# Optimising a Nanobody against a Molybdopterin-Binding Protein

The target was a molybdopterin-binding protein from Alphaproteobacteria; the chain shown may be a single domain of it. The binder was a nanobody, a single-domain antibody fragment. Structures and outcomes alike were computed, not measured: each binding effect was predicted by scoring an interface that a model had generated.

Target sequence: MQTSTRNTYRCTVTKITQGAVNAEIDLALPDGQRLAAVITERSAQDMGLSEGAEVFALVKATFIMLMAGDAPGRVSACNRLAGRVSARKDGPVNSEIILDLGTGNTITAIVTRASADSLGLAPGATATALFKASHVILALP

Starting binder sequence: DVQLVESGGGLVQPGGSLRLSCAASESIASIYLLAWYRQGPGEQRELVAVIISDGDTGYADSVKGRFTISRDNAKNMVYLLMSNLRPEDTAVYYCNRNRRDPWGQGTQVTVSS

The two are predicted to dock like this:
């Protein structure tokens, strides 16, 4: 349908864990926040990834779940970025929520308007963005 | 290997606009990720923008809000619309599949008053 700009972060590879089919790529943002990506082992090999390499991490706004507050999750391998709502733009069905991560980075999520209302997601509110490592795309700088 | 040919560069004043084109030698409809890179004088080649097969895009911080990447699968073309150009955008621009292809000749963009 309509195209969108993905959340995009310049990261450094801090660890690579190789599995039979997939590789888990641990990433650090310049501010020290952590992300993980899970890509196929073939893709990791084709990209020539190594510790210390720089990559761009891309995450689609519709793949981000929001939780109210700064609650730590019990979900392993799930990316979690805590922040404060800096902007909210409502459509008829969906709301675009921008979280300020407090470090010069933001993350944009698209959630249902009902969810945004029930979670109290208004400018100034604290929220945590959650997304799967398998939903992170890596591009070579 | 996909052969990618860049065009559309030129001399432009600061604040101006320019559209770069990238013509592919084969269908781009099945290509997962296409990107624009640039290399300024004395600099390493750096990623500028990406476009994914679902049409979503990503941008380097230095160009976000000013550049727009797009693709036309029917014409086998990828575009980079550059707006509000600055002298630091001066570079040779290249398109590539996430650094998987041999680099083309590129197209020179020069921003100066």
């Amino acid at each position: 349908m309509q195209t969108s700009t993905r959340n995009t972060y310049r990261c450094t590879v801090t660890k690579i864990t190789q599995g039979a089919v997939n590789a888990e790529i641990d990433l650090a943002l310049p501010d020290g926040q952590r992300l993980a990506a899970v890509i196929t082992e073939r893709s990791a090999q084709d990209m020539g990834l190594s510790e210390g390499a720089e990559v761009f991490a891309l995450v689609k706004a519709t793949f981000i779940m929001l939780m109210a507050g700064d609650a730590p999750g019990r979900v392993s391998a799930c990316n979690r970025l805590a922040g404060r709502v800096s902007a909210r733009k409502d459509g008829p069905v969906n709301s675009e929520i921008i979280l300020d991560l407090g470090t010069g980075n933001t993350i944009t999520a698209i959630v249902t308007r009902a969810s945004a209302d029930s979670l109290g997601l208004a400018p100034g509110a604290t929220a945590t963005a959650l997304f799967k490592a398998s939903h992170v795309i890596l591009a070579l700088p | 290997d996909v052969q990618l040919v860049e065009s559309g560069g030129g001399l432009v004043q600061p604040g101006g606009s320019l559209r770069l084109s990238c013509a592919a030698s084969e269908s781009i409809a099945s290509i997962y990720l296409l990107a624009w890179y640039r290399q300024g004088p004395g600099e390493q080649r750096e990623l500028v923008a990406v476009i994914i097969s679902d049409g979503d895009t990503g941008y380097a911080d230095s160009v976000k809000g000013r550049f727009t990447i797009s693709r036309d699968n029917a014409k086998n073309m990828v575009y980079l619309l550059m707006s509000n150009l600055r002298p630091e955008d001066t570079a040779v621009y290249y398109c590539n599949r996430n650094r998987r292809d041999p680099w083309g000749q590129g197209t020179q963009v020069t921003v100066s008053s």

Residues are numbered sequentially along each chain as shown, not by an antibody scheme.

## The site and the starting interface

In the starting model, the binder sat against an N-terminal stretch of the target (Ser4, Thr5, Arg6), neighbouring strand residues (Phe56, Lys60) and the C-terminal segment from Ile137 to Pro141. The site was therefore mixed: positive charge at Arg6 and Lys60, exposed backbone, and greasy patches.

The binder's CDR2 covered the charged part. Asp54 and Asp56 formed salt bridges with Arg6 and Lys60, while Thr57 paired with the backbone of Ser4 and Arg6. CDR1 residues Tyr32 and Leu33 packed on Ile137 and Ala139. In CDR3, Asn98 and Arg99 met Leu140 and Pro141, helped by framework residues Tyr37 and Leu47.

Each variant below was built on the best design so far. Try to guess each result before reading on.

## Gly55Tyr/Asn98Trp

Gly55, in CDR2, made only marginal contact with target Thr3. Asn98, in CDR3, packed on Leu140, and its side chain hydrogen-bonded to that residue's backbone. The mutations placed a large aromatic ring at each position.

When we introduced Gly55Tyr/Asn98Trp, what we saw was far looser predicted binding, so the starting design stayed the best. The model gave no reliable placement, and the new contacts cannot be described. Added bulk where small residues had fitted is a likely reason.

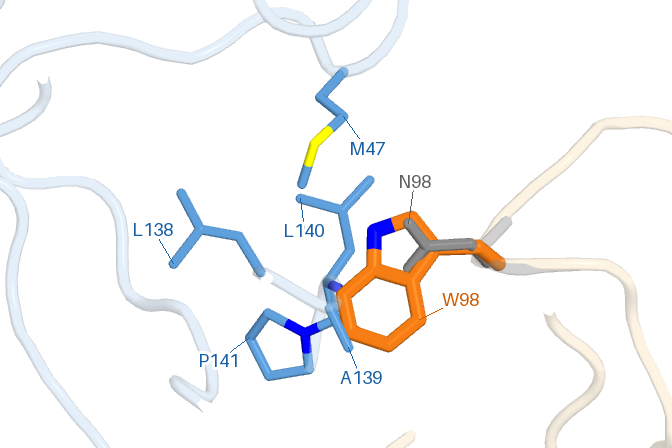
Close-up of Asn98Trp laid onto the earlier design's pose, near target Met47, Leu138, Ala139, Leu140 and Pro141; old side chain gray, new one orange, target residues blue. The close-ups each come from a single predicted structure, whose polar contacts are dashed; the text follows the consensus of the predictions, so the two can differ.

## Asp56Phe/Thr57Val

Both residues lay in CDR2. The Asp56 side chain formed salt bridges with Arg6 and Lys60 and hydrogen bonds with Ser4. Thr57 paired with Ser4 and Arg6 through its backbone and reached Thr5 with its side chain. The mutations made both side chains hydrophobic.

Asp56Phe/Thr57Val in the binder, when compared with the best design so far, produced far looser predicted binding and was not kept. Again the model was unsure how the partners would meet. Neither new side chain can form a salt bridge or a hydrogen bond, which probably hurt beside Arg6 and Lys60.

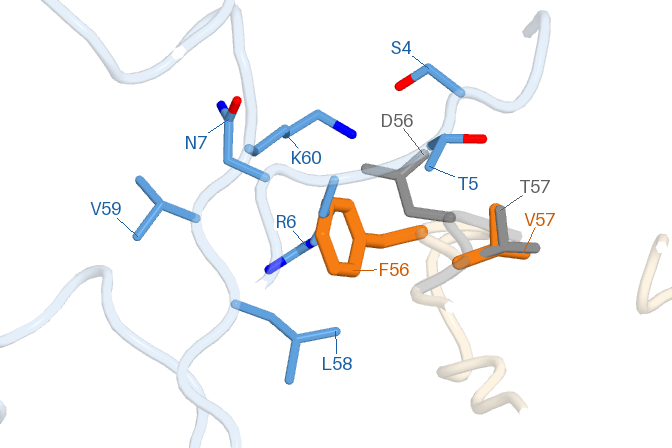
Close-up of Asp56Phe and Thr57Val laid onto the earlier design's pose, with target Ser4, Thr5, Arg6, Asn7, Leu58, Val59 and Lys60.

## Gly58Phe/Arg99Trp

Gly58, in CDR2, only grazed Thr8 and Leu58 of the target. Arg99, in CDR3, packed on Leu140, and its side chain hydrogen-bonded to the backbone of Pro141.

With Gly58Phe/Arg99Trp, the predicted association of this binder with the target seemed to deteriorate badly, and the starting design was retained. No dependable pose emerged. Tryptophan has much less hydrogen-bonding capacity than arginine, which may have cost the Pro141 contact, but the pair does not show which mutation mattered.

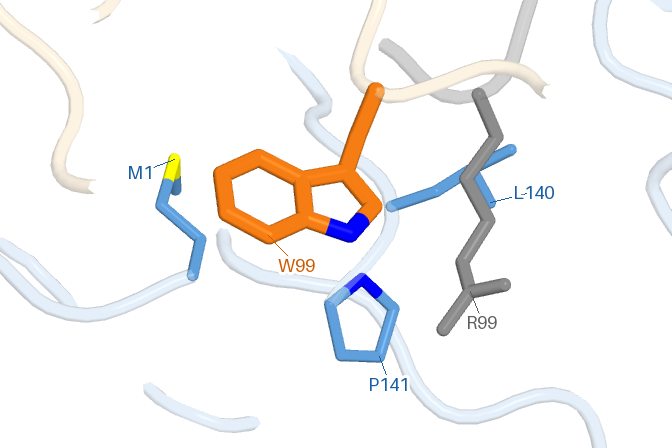
Close-up of Arg99Trp with target Met1, Leu140 and Pro141.

## Val50Leu/Tyr59Asn

Val50, in CDR2, lightly touched Leu58 and Ala139. Tyr59, also in CDR2, packed on target Thr5. One mutation enlarged a hydrophobic side chain; the other replaced an aromatic ring with a small polar group.

Predicted affinity class for Val50Leu/Tyr59Asn: improved. This variant became the best design so far. The binder shifted on the target: Leu50 now also brushed Met1, Asn59 paired with Gln2 backbone to backbone, and Leu47 packed on Met1. In exchange, Asp54 lost its salt bridge with Arg6, and Tyr37 its packing on Pro141. With gains and losses on both sides, the contacts do not clearly explain the improvement.

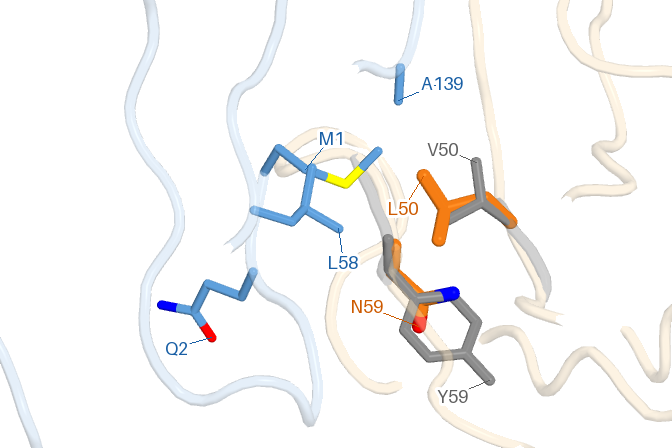
Close-up of Tyr59Asn and Val50Leu, the old binder laid onto the new pose, with target Met1, Gln2, Leu58 and Ala139.

## Asp54Arg/Asp56Glu

After the shift, Asp54 and Asp56 both held salt bridges with Lys60, and Asp56 also contacted Ser4 and Thr5. One mutation reversed the charge at position 54; the other kept the charge at 56 on a longer side chain.

Mutant: Asp54Arg/Asp56Glu; predicted classification: strongly affinity-reducing. The previous best was kept. The modelled placement was too uncertain to read contacts from. Arg54 would bring positive charge towards Lys60, a plausible source of repulsion.

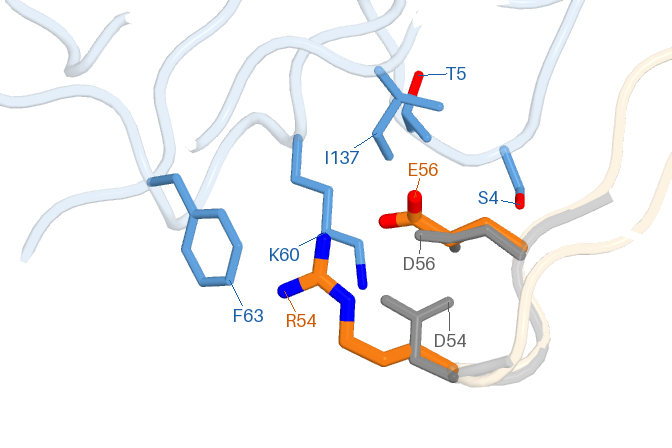
Close-up of Asp56Glu and Asp54Arg laid onto the earlier design's pose, with target Ser4, Thr5, Lys60, Phe63 and Ile137.

## Tyr32Thr/Asp56Glu

Tyr32, in CDR1, packed on Ile137. Asp56 still had its contacts with Ser4, Thr5 and Lys60. Here Asp56Glu returned, this time beside a smaller residue at position 32.

The model said Tyr32Thr/Asp56Glu strengthened the interface with the target, and the variant became the best design so far. Thr32 kept only a trace of contact with Ile137. The Glu56 side chain exchanged Lys60 for a salt bridge with Arg6 and hydrogen-bonded along Thr3 to Arg6, while Asp54 regained Arg6. Glutamate's extra length may have helped it reach this stretch, though the pair does not isolate its effect.

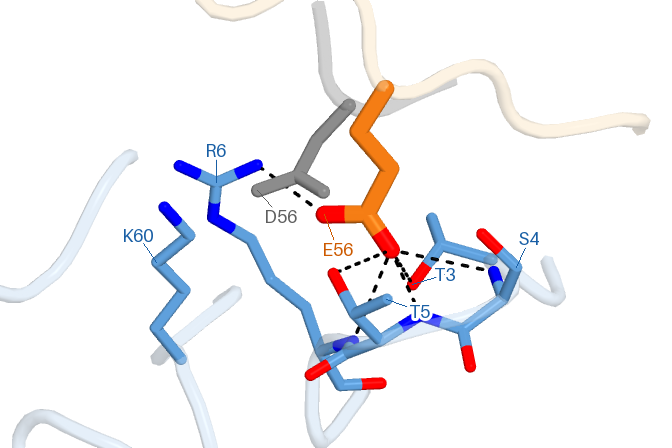
Close-up of Asp56Glu with target Thr3, Ser4, Thr5, Arg6 and Lys60.

## Ile52Asp/Gly58Val

Ile52, in CDR2, packed on Ile137 and on Arg6. Gly58 lightly touched Met1, Gln2 and Thr3. The mutations put a charge at 52 and a branched hydrophobic group at 58.

When we introduced Ile52Asp/Gly58Val, what we saw was far looser predicted binding, so the best design did not change. Val58 did pack on target Leu58, but Asp52 barely met Lys60, and Asp54 lost its salt bridge with Arg6. Replacing a hydrophobic side chain with a charged one probably gave up the packing on Ile137.

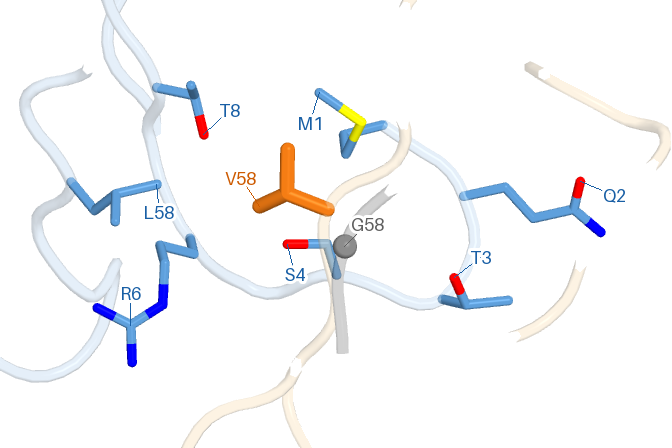
Close-up of Gly58Val with target Met1, Gln2, Thr3, Ser4, Arg6, Thr8 and Leu58.

## Leu50Lys/Asn98Asp

Leu50 now packed on Met1, and the Asn98 side chain hydrogen-bonded to the backbone of Leu138 and Leu140. Both mutations brought in charge.

Leu50Lys/Asn98Asp in the binder, when compared with the best design so far, produced far looser predicted binding and was dropped. The model could not settle on a pose. A charged lysine is a poor substitute for leucine against Met1, which may be part of the reason.

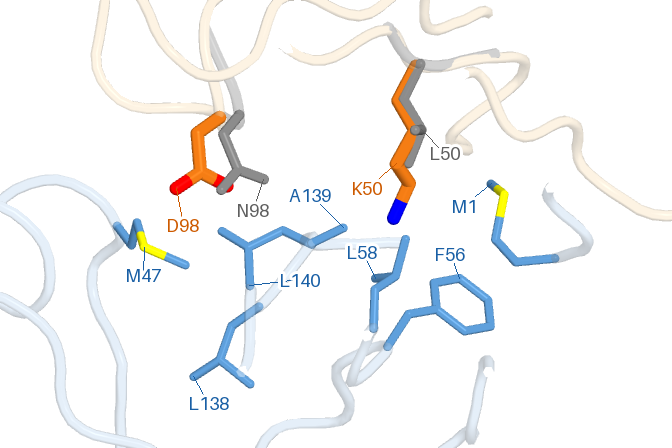
Close-up of Asn98Asp and Leu50Lys laid onto the earlier design's pose, with target Met1, Met47, Phe56, Leu58, Leu138, Ala139 and Leu140.

## Leu50Val/Arg99Asn

This variant returned position 50, which packed on Met1, to the original valine. It also shortened Arg99, which packed on Leu140 and hydrogen-bonded to the backbone of Pro141.

With Leu50Val/Arg99Asn, the predicted association of this binder with the target seemed to deteriorate badly, leaving the best design in place. Its contacts could not be modelled with confidence. Both new side chains are smaller, so lost reach is a reasonable guess.

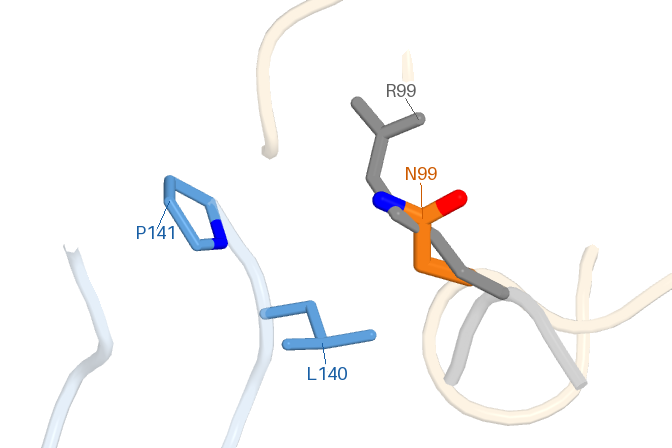
Close-up of Arg99Asn with target Leu140 and Pro141.

## Leu50Ile/Asp54Gly

Leu50 packed on Met1, while Asp54 formed salt bridges with Arg6 and Lys60. The first mutation changed only the side chain's shape; the second removed a side chain and its charge.

Predicted affinity class for Leu50Ile/Asp54Gly: severely compromised. The best design stood. No trustworthy pose was available, but losing the negative charge opposite Arg6 and Lys60 is the simplest explanation.

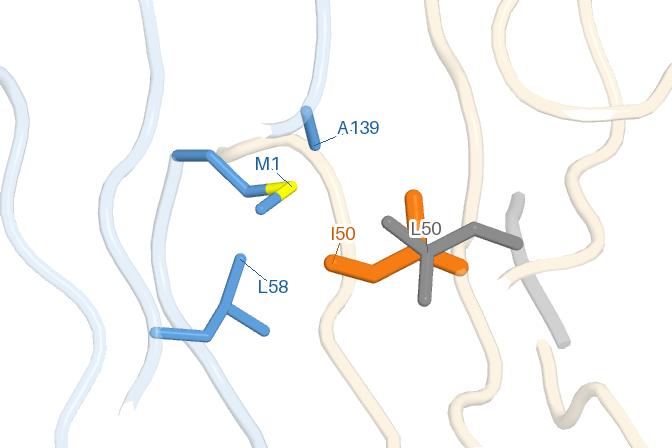
Close-up of Leu50Ile with target Met1, Leu58 and Ala139.

## Leu33Phe/Arg99Lys

Leu33, in CDR1, packed on Ala139. Arg99 held its place against Leu140 and Pro141. The mutations enlarged the first side chain and kept the positive charge of the second.

Mutant: Leu33Phe/Arg99Lys; predicted classification: strongly affinity-reducing. It was not carried forward. The model offered no clear arrangement. Phenylalanine may be too large for the place leucine occupied beside Ala139.

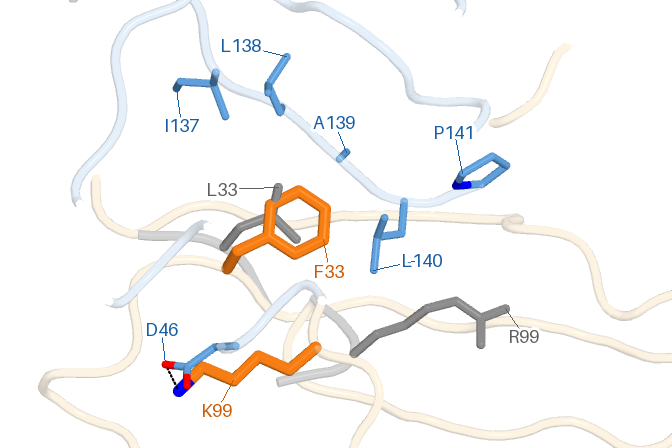
Close-up of Arg99Lys and Leu33Phe with target Asp46, Ile137, Leu138, Ala139, Leu140 and Pro141.

## Leu33Phe/Asn59Asp

Leu33Phe was tried again, now with a charge added at position 59, where Asn59 paired with Gln2 through its backbone.

The model said Leu33Phe/Asn59Asp greatly weakened the interface with the target, and the best design remained unchanged. The pose was again unreliable. The result fits the idea that Phe33 is too bulky, but Asp59 could equally be responsible.

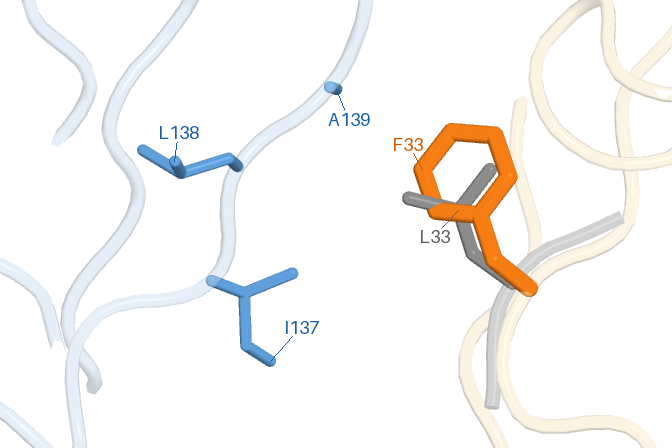
Close-up of Leu33Phe with target Ile137, Leu138 and Ala139.

## Leu50Asp/Arg99Leu

Here the leucine packed on Met1 became acidic, and the arginine at Leu140 and Pro141 became hydrophobic.

When we introduced Leu50Asp/Arg99Leu, what we saw was far looser predicted binding, and the variant was set aside. No new contacts could be assigned with confidence. A leucine side chain cannot hydrogen-bond, so Leu99 probably lost the link to the Pro141 backbone.

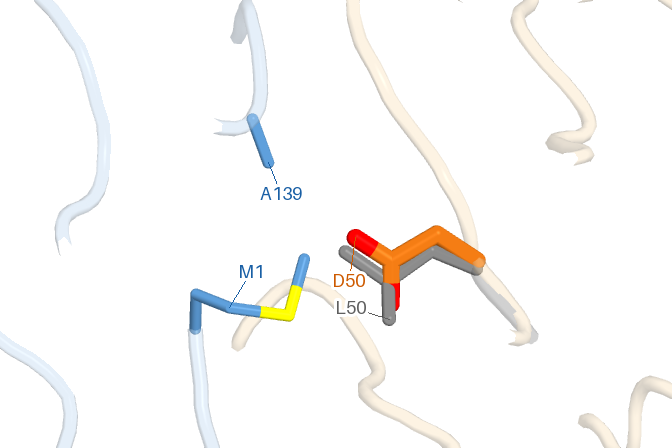
Close-up of Leu50Asp laid onto the earlier design's pose, with target Met1 and Ala139.

## Ile52Glu/Arg100Asn

Ile52 packed on Arg6 and Ile137. Arg100, in CDR3, reached a target helix, where it formed a salt bridge with Asp46 and packed on Ser43 and Met47, despite the like charge of nearby Arg42.

Ile52Glu/Arg100Asn in the binder, when compared with the best design so far, produced far looser predicted binding, so it was rejected. Glu52 did form salt bridges with Arg6 and Lys60, but Asp54 lost its own with Arg6. Asn100 kept a backbone pairing with Asp46 and packing on Met47. The new charge at 52 seems partly to have duplicated what Asp54 already supplied, at the expense of hydrophobic packing.

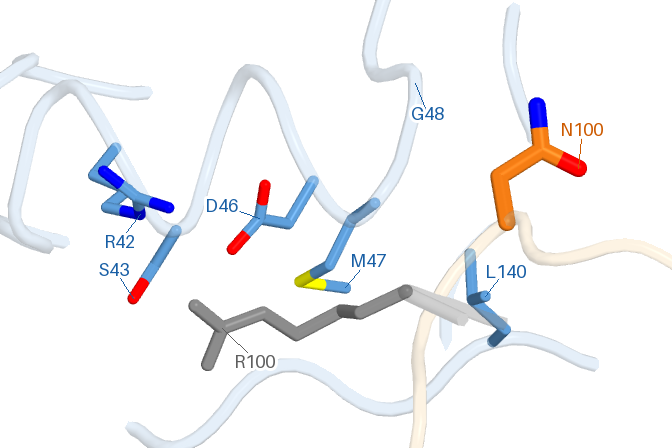
Close-up of Arg100Asn with target Arg42, Ser43, Asp46, Met47, Gly48 and Leu140.

## Asn59Tyr/Arg100Lys

This variant restored the original tyrosine at 59, where Asn59 paired with Gln2, and exchanged Arg100 for another positively charged residue.

With Asn59Tyr/Arg100Lys, the predicted association of this binder with the target seemed to deteriorate, by a plain rather than a large margin. The best design was kept. Tyr59 preserved the backbone pairing with Gln2, and Lys100 the salt bridge with Asp46, but packing on Ser43 and Met47 disappeared. Lysine's slimmer end group may account for that, though Tyr59 may also have contributed.

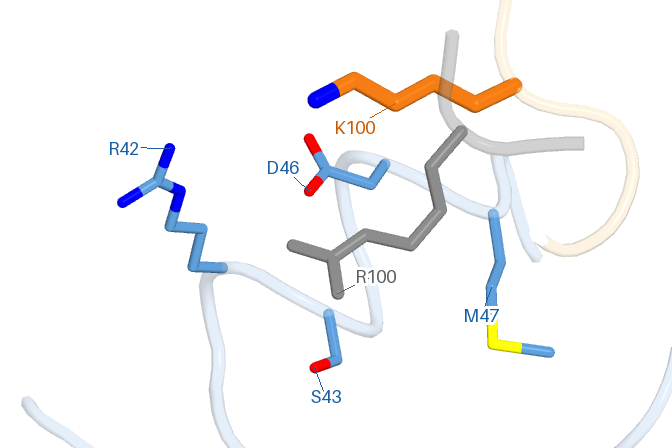
Close-up of Arg100Lys with target Arg42, Ser43, Asp46 and Met47.

## The overall best design

The best design overall was the Tyr32Thr/Asp56Glu variant, which also carried Val50Leu and Tyr59Asn. Its predicted binding was far better than that of the starting design, and its modelled interface was moderately confident.

Final binder sequence: DVQLVESGGGLVQPGGSLRLSCAASESIASITLLAWYRQGPGEQRELVALIISDGETGNADSVKGRFTISRDNAKNMVYLLMSNLRPEDTAVYYCNRNRRDPWGQGTQVTVSS

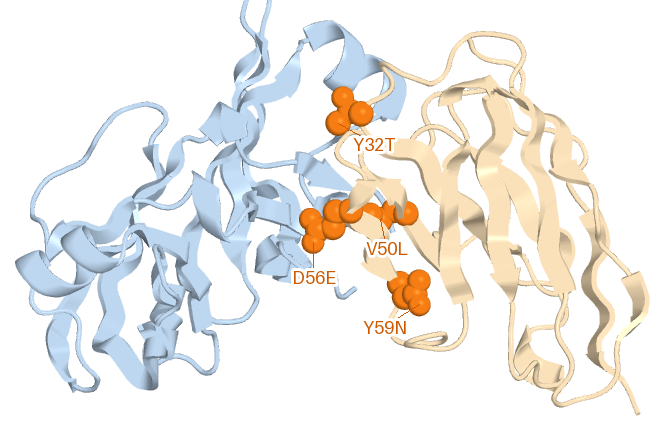
The whole final complex, with the target in pale blue, the binder in pale orange, and the side chains that differ from the start as orange spheres.

## What this target wants from a binder

Facing Arg6 and Lys60, the predictions favor negative charge at binder positions 54 and 56. Asp54 did not tolerate arginine or glycine in the pairs tried. At 56, glutamate featured in one losing pair and one winning pair, so its partner matters; phenylalanine appeared only in a loser.

Beside that charge, the predictions favor hydrophobic side chains of the right size. Ile52 should stay, since both acidic replacements fared badly even when one found new salt bridges. Leu50 suits Met1 better than the charged residues tried, and valine and isoleucine also lost, though always alongside another mutation. Leu33 is best left alone, as phenylalanine failed with two different partners.

At the C-terminal segment, keep Asn98 and Arg99, whose side chains bond to exposed backbone. Every replacement tried there lost, including lysine for Arg99, but none was tested alone. Arg100 suits the helix, where it pairs with Asp46 and packs on its neighbours.

Asn59 is favored over tyrosine and aspartate, again only from paired mutations. Avoid bulk at Gly55 and Gly58, more tentatively, and above all avoid removing or reversing the negative charge that faces Arg6 and Lys60.